This site asks a binder to handle opposite charges and exposed rings on one largely helical surface. Acidic and basic side chains lie near a phenylalanine and a histidine, so a group that suits one patch may be repelled by the next, and any polar atom that is buried needs a partner to replace water. The target is the TIR-like domain-containing Thoeris protein ThsB from Eubacteriales, and the binder is a nanobody. All structures are modeled, and every statement about binding is a prediction drawn from them, not a measurement.

Target sequence: MPALKDRHLVVSRSKDHREIYETVSEWLNTTNYFKWTDDSVTYNDELEGVELKRRRLLLRRRIETCSCVVLFAEMYEEYREWMDLVIDAANEFHKPLVGVKARDESPLPKRMQINCRVTVRYQRNVIVAAIQEYSL

Starting nanobody: QVQLQESGGGLVQPGGSLRLSCAASGSTSGISSSGWYRQAPGKQRELVAAITTKGRTQYADSVKGRFTISRDNAKNTVYLQMNSLKPEDTAVYYCTAYDREAPALYWGQGTQVTVSS

Computed backbone of the complex, before any changes:
């Protein structure tokens, strides 16, 4: 087989929603014939000033070179400003956005409806398939 | 607001070449990247090529080595040189521009490229 393409993924996450990210990471790690690198940047709401500015710059740099961005609707409203920065950078650099619906069936945020290439339920098979299909 | 005008589409034989142009007008000073997408009948719109104002390019795997994106900053125009065209390149090609200060992603109306003998 030819060498597997390394997919650099930026998964939106915060320190308060770690479980959501960790479950998806496990699903990706256990998918046959799938190579990926985790280039995610974790939002920390305790950061201010220069530290926050540096974290935002790092996020933009990671998105500029990534294969795919994954957004979780479940964290969107609590971290709206951060999530909007993720969406804006993905649009600027033409990176595919894969949206993941909330587990509690809350409505999908409008910015995700408009900007995600695809939106899927929080289920292993559809999330992995979306990442495989839409990653650059 | 930014307005985008595509041109250069048409009918071409396999192996032929076309050059698409995308002229940006309006409030263009905030544009930081531009790109070309295409959509074939029954398929989803896909990125073909993108370029930043700093000159960094990216290409879909299916067009690498055949297509070249470039930018003329003086004319606010982005080009897509398409060589060695194949029937599977047949699609409507859309120009985009991202205005970082808006922020907003703008789209043109599209231009048809048909590769057929």
């Amino acid at each position: 087989m030819p060498a597997l393409k390394d997919r650099h993924l930026v998964v939106s996450r915060s320190k308060d929603h770690r479980e959501i990210y960790e479950t998806v990471s496990e699903w990706l790690n256990t998918t046959n014939y799938f190579k990926w690198t985790d280039d995610s940047v974790t939002y920390n709401d305790e950061l201010e000033g220069v530290e926050l500015k540096r974290r935002r710059l790092l996020l933009r740099r990671r998105i500029e070179t990534c294969s795919c961005v994954v957004l979780f609707a479940e964290m969107y409203e609590e971290y709206r400003e951060w999530m909007d920065l993720v969406i804006d950078a993905a649009n600027e650099f033409h990176k595919p956005l894969v949206g993941v619906k909330a587990r509690d069936e809350s409505p999908l945020p409008k910015r995700m409806q408009i900007n995600c290439r695809v939106t899927v339920r929080y289920q292993r098979n559809v999330i992995v398939a979306a990442i495989q299909e839409y990653s650059l | 607001q930014v307005q985008l005008q595509e041109s250069g589409g048409g009918l071409v034989q396999p192996g032929g070449s076309l050059r698409l142009s995308c002229a940006a007008s309006g409030s263009t000073s905030g544009i930081s990247s531009s790109g070309w997408y295409r959509q074939a009948p029954g398929k989803q719109r896909e990125l073909v090529a993108a370029i930043t104002t700093k000159g960094r390019t990216q290409y879909a795997d299916s067009v690498k080595g055949r297509f070249t994106i470039s930018r003329d900053n003086a004319k606010n125009t982005v080009y897509l040189q398409m060589n060695s065209l194949k029937p599977e390149d047949t699609a409507v090609y859309y120009c985009t521009a991202y205005d970082r200060e808006a922020p907003a992603l703008y789209w043109g109306q599209g231009t048809q490229v048909t590769v057929s003998s």

Residues are numbered sequentially along each chain, not by an antibody scheme. Mutations are always in the binder, and each variant is compared with the parent, the best design so far.

At the start, the binder's Ser32 and Ser33 hydrogen-bond to target Glu92, while its Tyr37, Leu47 and Ala50 surround target His94. Binder Arg56 forms a salt bridge with target Glu64, and the CDR3 loop lies against target Asp88, Asn91 and Glu92.

## Variant 1: p.Ser34Asn and p.Arg100Tyr

With p.Ser34Asn in CDR1 and p.Arg100Tyr in CDR3, predicted binding is stronger. Binder Arg100 sits close to the like charge of target Arg60, whereas Tyr100 packs against target Arg56 and Arg60 and hydrogen-bonds through its backbone to the former. Position 34 only grazes target His94 either way, and binder Gln58 loses its bond to the target Phe93 backbone. Replacing repulsion with a ring that can lie against arginines is the likely benefit, though neither mutation is tested alone. Both carry forward.

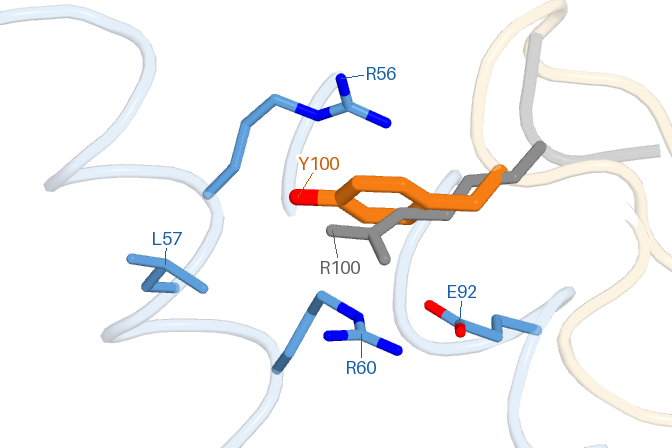
The p.Arg100Tyr site, with the old side chain in gray, the new one in orange, and target Arg56, Leu57, Arg60 and Glu92 in blue. Throughout, dashed lines are the polar contacts of just the one model drawn; the text counts only contacts that most of the models share.

## Variant 2: p.Leu105Pro

The CDR3 mutation p.Leu105Pro ranks worse. Leu105 lightly brushes target Asn91 and His94, while proline packs on Asn91. New contacts appear elsewhere, including one with target Arg111, but binder Ser32 loses its bond to target Glu92 and binder Tyr100 lets go of target Arg56. Proline's constrained backbone may shift the loop at the expense of established contacts. The parent stays.

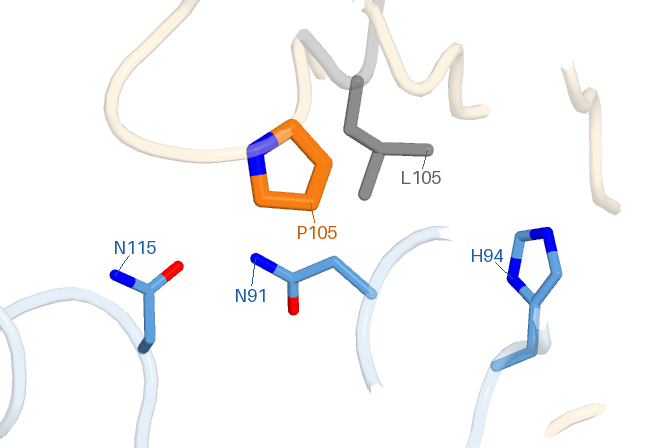
The p.Leu105Pro site with target Asn91, His94 and Asn115.

## Variant 3: p.Glu101Asp and p.Leu105Pro

Combining p.Glu101Asp with p.Leu105Pro in CDR3 has a negative predicted effect. Neither acid at position 101 keeps a steady hold on the target. Pro105 again packs on target Asn91, and the same contacts with target Glu92 and Arg56 disappear, despite new bonds to target His94 and Glu133. The recurring losses point to the proline, and neither mutation is kept.

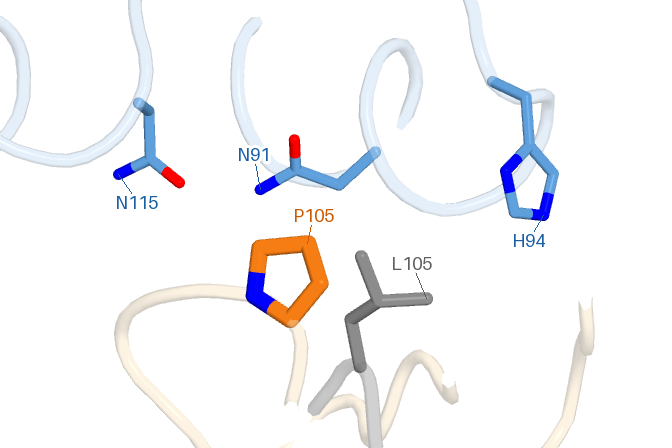
The p.Leu105Pro site in the double mutant, with target Asn91, His94 and Asn115.

## Variant 4: p.Thr52Trp and p.Arg56Leu

Predicted affinity decreases sharply with the CDR2 pair p.Thr52Trp and p.Arg56Leu. In the parent, Thr52 packs on target Phe93 and binder Arg56 lies against target Glu64. The variant has no reliable docked arrangement. Tryptophan may be too large here, and leucine cannot complement an acid, but the two effects cannot be separated. The parent stands.

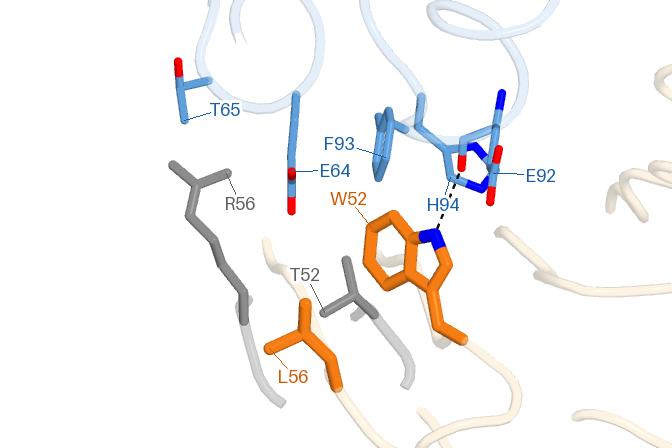
The p.Thr52Trp and p.Arg56Leu sites with target Glu64, Thr65, Glu92, Phe93 and His94.

## Variant 5: p.Leu105Phe

For p.Leu105Phe in CDR3, predicted binding is weaker. The ring packs on target His94, which leucine only skims, but binder Tyr98 no longer packs on target Asn91. The added bulk may disturb a more useful neighbor, and Leu105 is retained.

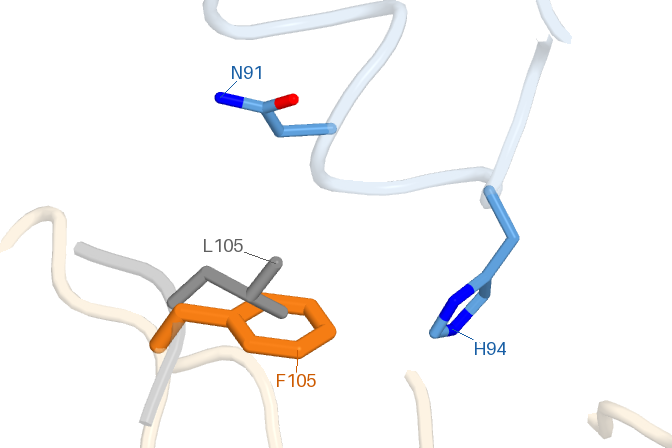
The p.Leu105Phe site with target Asn91 and His94.

## Variant 6: p.Ser33Thr and p.Tyr100Ile

Together, p.Ser33Thr in CDR1 and p.Tyr100Ile in CDR3 rank worse. Thr33 keeps serine's bond to the target Glu92 backbone and adds packing on target Phe93. Ile100 still touches target Arg60 but lacks tyrosine's packing and backbone bond with target Arg56. Polar contacts gained with target Lys5, Phe93 and Arg117 do not compensate. Losing the flat ring is a plausible but unisolated cause, and the pair is dropped.

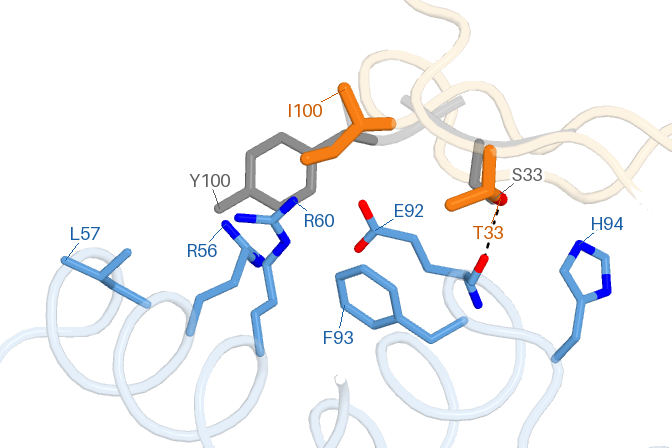
The p.Tyr100Ile and p.Ser33Thr sites with target Arg56, Arg60, Glu92 and Phe93.

## Variant 7: p.Thr52Asn and p.Leu105Arg

The pairing of p.Thr52Asn in CDR2 with p.Leu105Arg in CDR3 is predicted to be strongly damaging. Asn52 exchanges packing on target Phe93 for a hydrogen bond to target Glu64. Arg105 bonds to the backbone of target Asn91 and Glu92, where leucine has little contact. These contacts alone do not explain so large a fall, though stripping water from polar groups may cost more than the bonds return. The parent is unchanged.

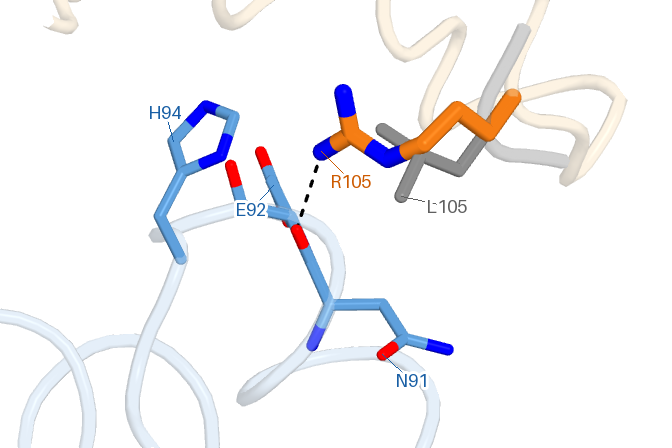
The p.Leu105Arg site with target Asn91, Glu92 and His94.

## Variant 8: p.Tyr98Val

On its own, p.Tyr98Val in CDR3 ranks far worse. Tyr98 hydrogen-bonds to the backbone of target Asp88 and packs on target Asn91 and Glu92. With valine, the binder has no dependable placement. A short, branched side chain probably cannot cover this stretch of helix, so tyrosine stays.

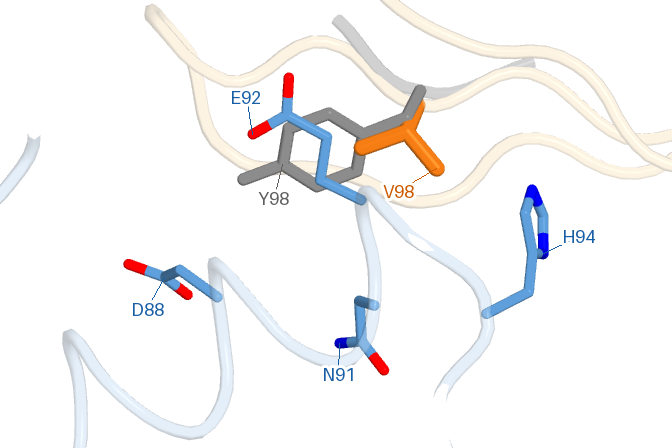
The p.Tyr98Val variant laid onto the parent's pose, with target Asp88, Asn91, Glu92 and His94.

## Variant 9: p.Ser33Ala and p.Tyr98Arg

With p.Ser33Ala in CDR1 and p.Tyr98Arg in CDR3, predicted binding is much weaker. Alanine removes the hydroxyl at a position bonded to the target Glu92 backbone, and arginine replaces the ring resting on target Asn91 and Glu92. No convincing complex emerges, even though a positive charge might seem suited to the nearby acids. Either change could be responsible, and neither is kept.

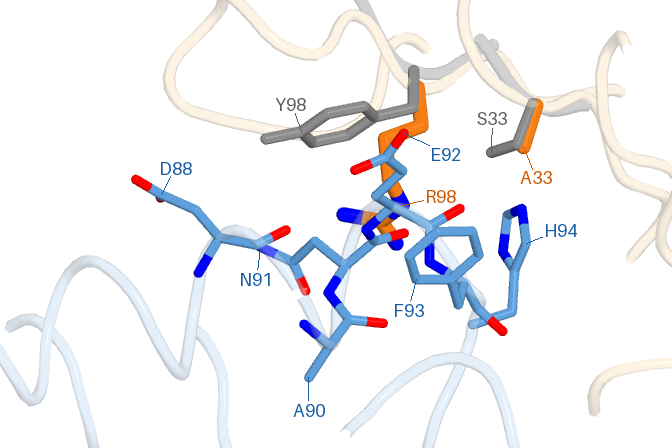
The p.Ser33Ala and p.Tyr98Arg variant laid onto the parent's pose, with target Asp88, Asn91, Glu92 and Phe93.

## Variant 10: p.Gln58Asn and p.Tyr100Ser

The predicted effect of p.Gln58Asn in CDR2 with p.Tyr100Ser in CDR3 is strongly negative. Gln58 makes only glancing contact with target Phe93, His94, Lys95 and Leu136, whereas Tyr100 rests on target Arg56 and Arg60. The variant's docking is uncertain. Loss of the ring is the likelier cause, in keeping with variant 6, but it is not isolated. The parent remains.

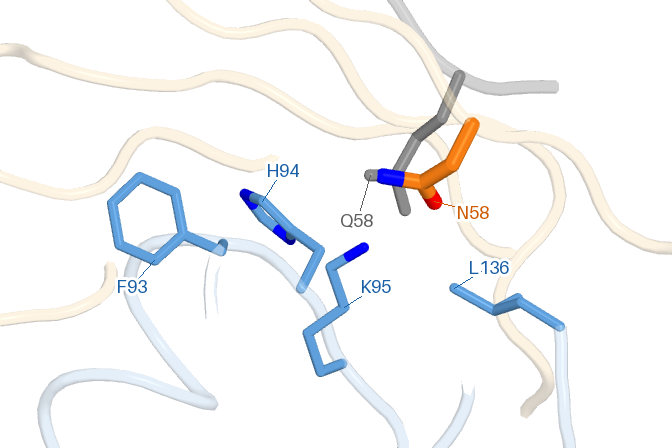
The p.Gln58Asn site with target Phe93, His94, Lys95 and Leu136.

## Variant 11: p.Thr52Asn and p.Tyr98Asp

Introducing p.Thr52Asn in CDR2 and p.Tyr98Asp in CDR3 greatly decreases predicted affinity. The parent residues pack on target Phe93 and on target Asn91 and Glu92, respectively, and the variant finds no trustworthy orientation. Aspartate would bring negative charge toward target Asp88 and Glu92 while removing the ring, although Asn52 may also contribute. Both are discarded.

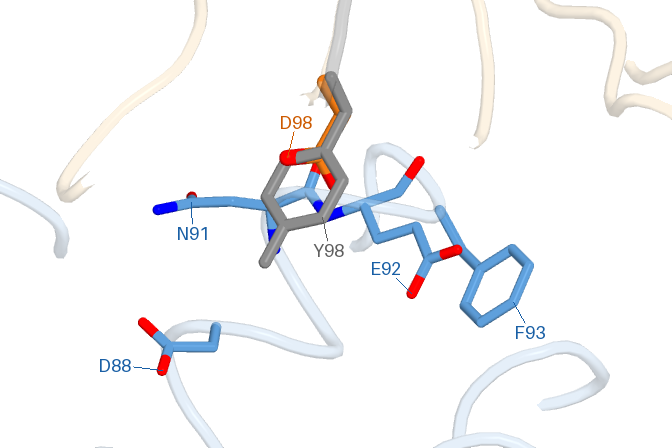
The p.Tyr98Asp site laid onto the parent's pose, with target Asp88, Asn91, Glu92 and Phe93.

## Variant 12: p.Gly30Ser and p.Gln58Leu

The combination of p.Gly30Ser in CDR1 and p.Gln58Leu in CDR2 is predicted to be advantageous. Position 30 has no lasting target contact before or after. Leu58 turns glutamine's loose contacts into packing on target Leu136, while binder Ser33 stops packing on target Glu92 but keeps its bond. The hydrophobic pairing probably helps, though an indirect effect of Ser30 remains possible. This becomes the parent.

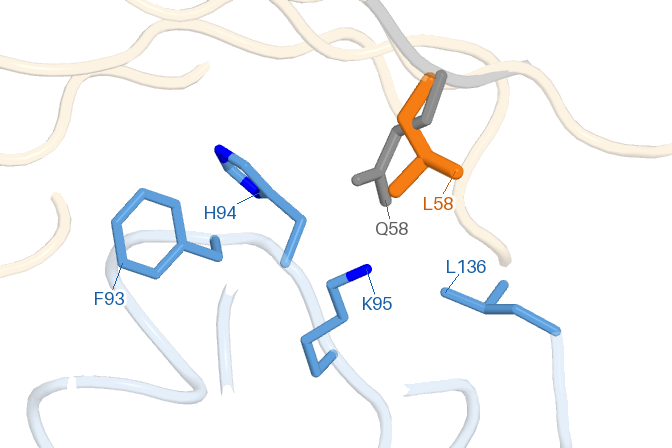
The p.Gln58Leu site with target Phe93, His94, Lys95 and Leu136.

## Variant 13: p.Ser32Thr

Predicted affinity increases with p.Ser32Thr in CDR1. Threonine preserves serine's hydrogen bond to target Glu92, and binder Tyr98 gains one to target Arg56. The extra methyl may steady the hydroxyl and nearby loops without sacrificing the polar contact. The mutation carries forward.

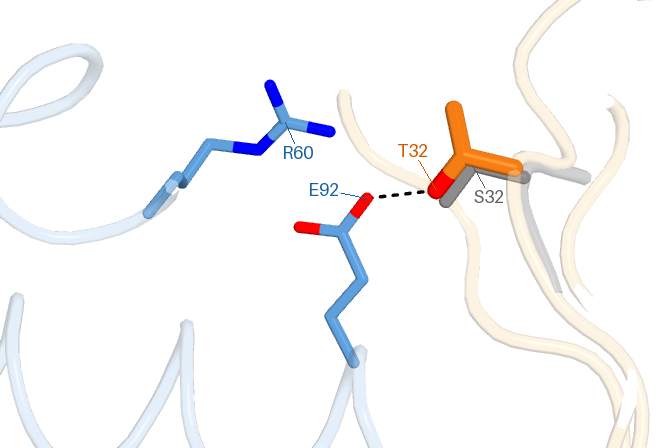
The p.Ser32Thr site with target Arg60 and Glu92.

## Variant 14: p.Ala50Gly and p.Tyr98Trp

Making p.Ala50Gly in CDR2 and p.Tyr98Trp in CDR3 is predicted to be tolerated, with about the same rank. Glycine gives up most of alanine's contact with target His94, while binder Asn34 gains a backbone bond to that histidine. Trp98 retains packing on target Asp88, Asn91 and Glu92 but loses tyrosine's bonds to target Arg56 and Asp88. Aromatic coverage may matter more than the hydroxyl, though the paired changes could offset each other. The parent is retained.

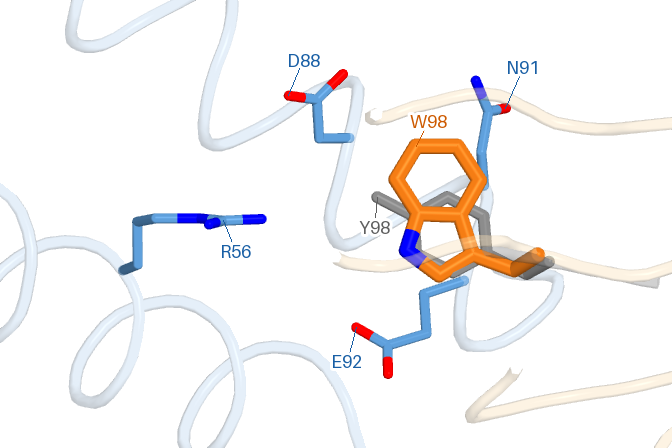
The p.Tyr98Trp site with target Arg56, Asp88, Asn91 and Glu92.

## Variant 15: p.Ser33His

The single CDR1 mutation p.Ser33His ranks far worse. Serine bonds to the target Glu92 backbone, and with histidine the model settles on no clear binding mode. An imidazole can also form hydrogen bonds, but probably cannot fit so close to the helix. Ser33 stays.

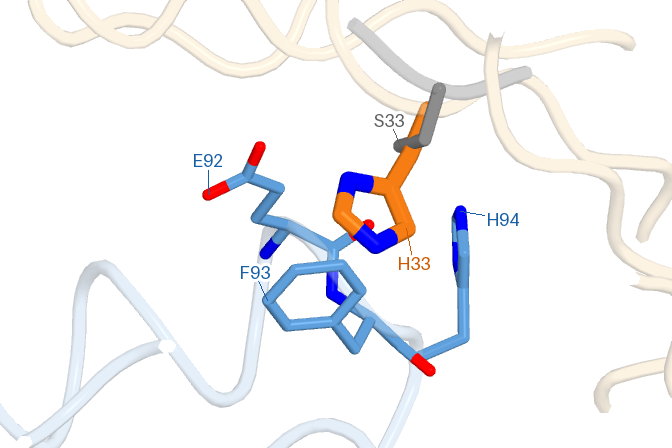
The p.Ser33His variant laid onto the parent's pose, with target Glu92, Phe93 and His94.

## Variant 16: p.Tyr98Glu

Predicted binding is far weaker with p.Tyr98Glu in CDR3. Tyrosine bonds to target Arg56 and Asp88 and covers target Asp88, Asn91 and Glu92, whereas glutamate yields no credible complex. Any attraction to the arginine is probably outweighed by lost packing and repulsion from the acids. The mutation is not adopted.

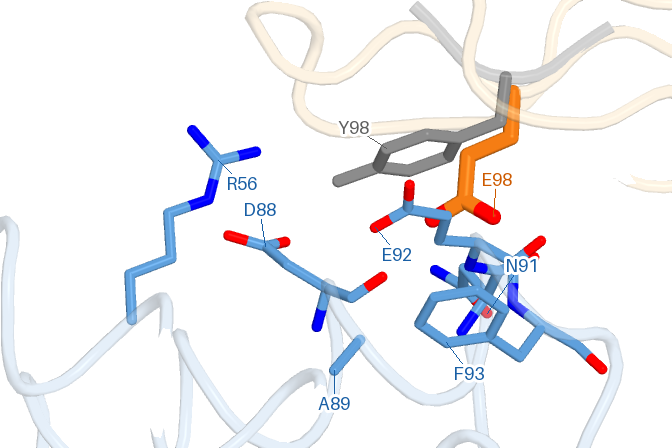
The p.Tyr98Glu variant laid onto the parent's pose, with target Arg56, Asp88, Asn91 and Glu92.

## Variant 17: p.Ser33Lys and p.Pro103Tyr

Together, p.Ser33Lys in CDR1 and p.Pro103Tyr in CDR3 are predicted to be severely damaging. In the parent, Ser33 bonds to the target Glu92 backbone and Pro103 packs on target Asp88. The variant cannot be placed with confidence. Lysine may crowd its site as histidine seems to, and losing proline may loosen CDR3, but their shares are unknown. Neither carries forward.

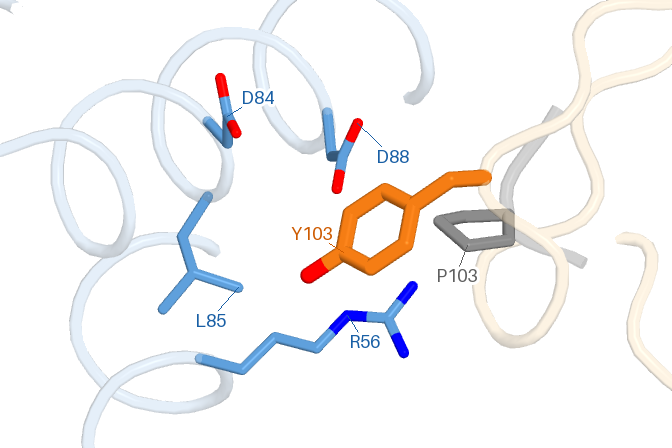
The p.Pro103Tyr site laid onto the parent's pose, with target Arg56, Asp84, Leu85 and Asp88.

## What the target wants

The best design is variant 13, which carries p.Gly30Ser, p.Ser32Thr, p.Ser34Asn, p.Gln58Leu and p.Arg100Tyr. It ranks far better than the start, and its interface is predicted with confidence.

Final nanobody: QVQLQESGGGLVQPGGSLRLSCAASGSTSSITSNGWYRQAPGKQRELVAAITTKGRTLYADSVKGRFTISRDNAKNTVYLQMNSLKPEDTAVYYCTAYDYEAPALYWGQGTQVTVSS

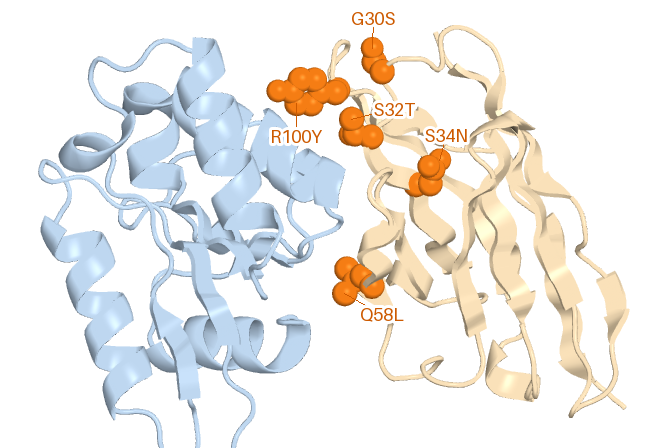
The final complex, with the target in pale blue, the binder in pale orange, and side chains that differ from the start as orange spheres.

The predictions favor a large aromatic at binder position 98, covering target Asp88, Asn91 and Glu92, and a tyrosine at 100 against target Arg56 and Arg60. They favor small hydroxyl-bearing residues at target Glu92, with Thr32 bonding to its side chain and Ser33 to its backbone, and a leucine at 58 against target Leu136. The evidence for positions 58 and 100 comes only from paired mutations.

The best model also keeps binder Thr52 on target Phe93, binder Arg56 paired with target Glu64, and binder Pro103 on target Asp88. The binder's Tyr37, Leu47 and Ala50 hold target His94, and its Gln44 meets target Arg117, although none of these is varied alone.

The predictions disfavor small or charged residues at 98, bulk at 33, and probably a positive charge at 100. Every variant replacing Leu105 also ranks worse despite making closer contact there, so a new contact needs to be weighed against what it disturbs.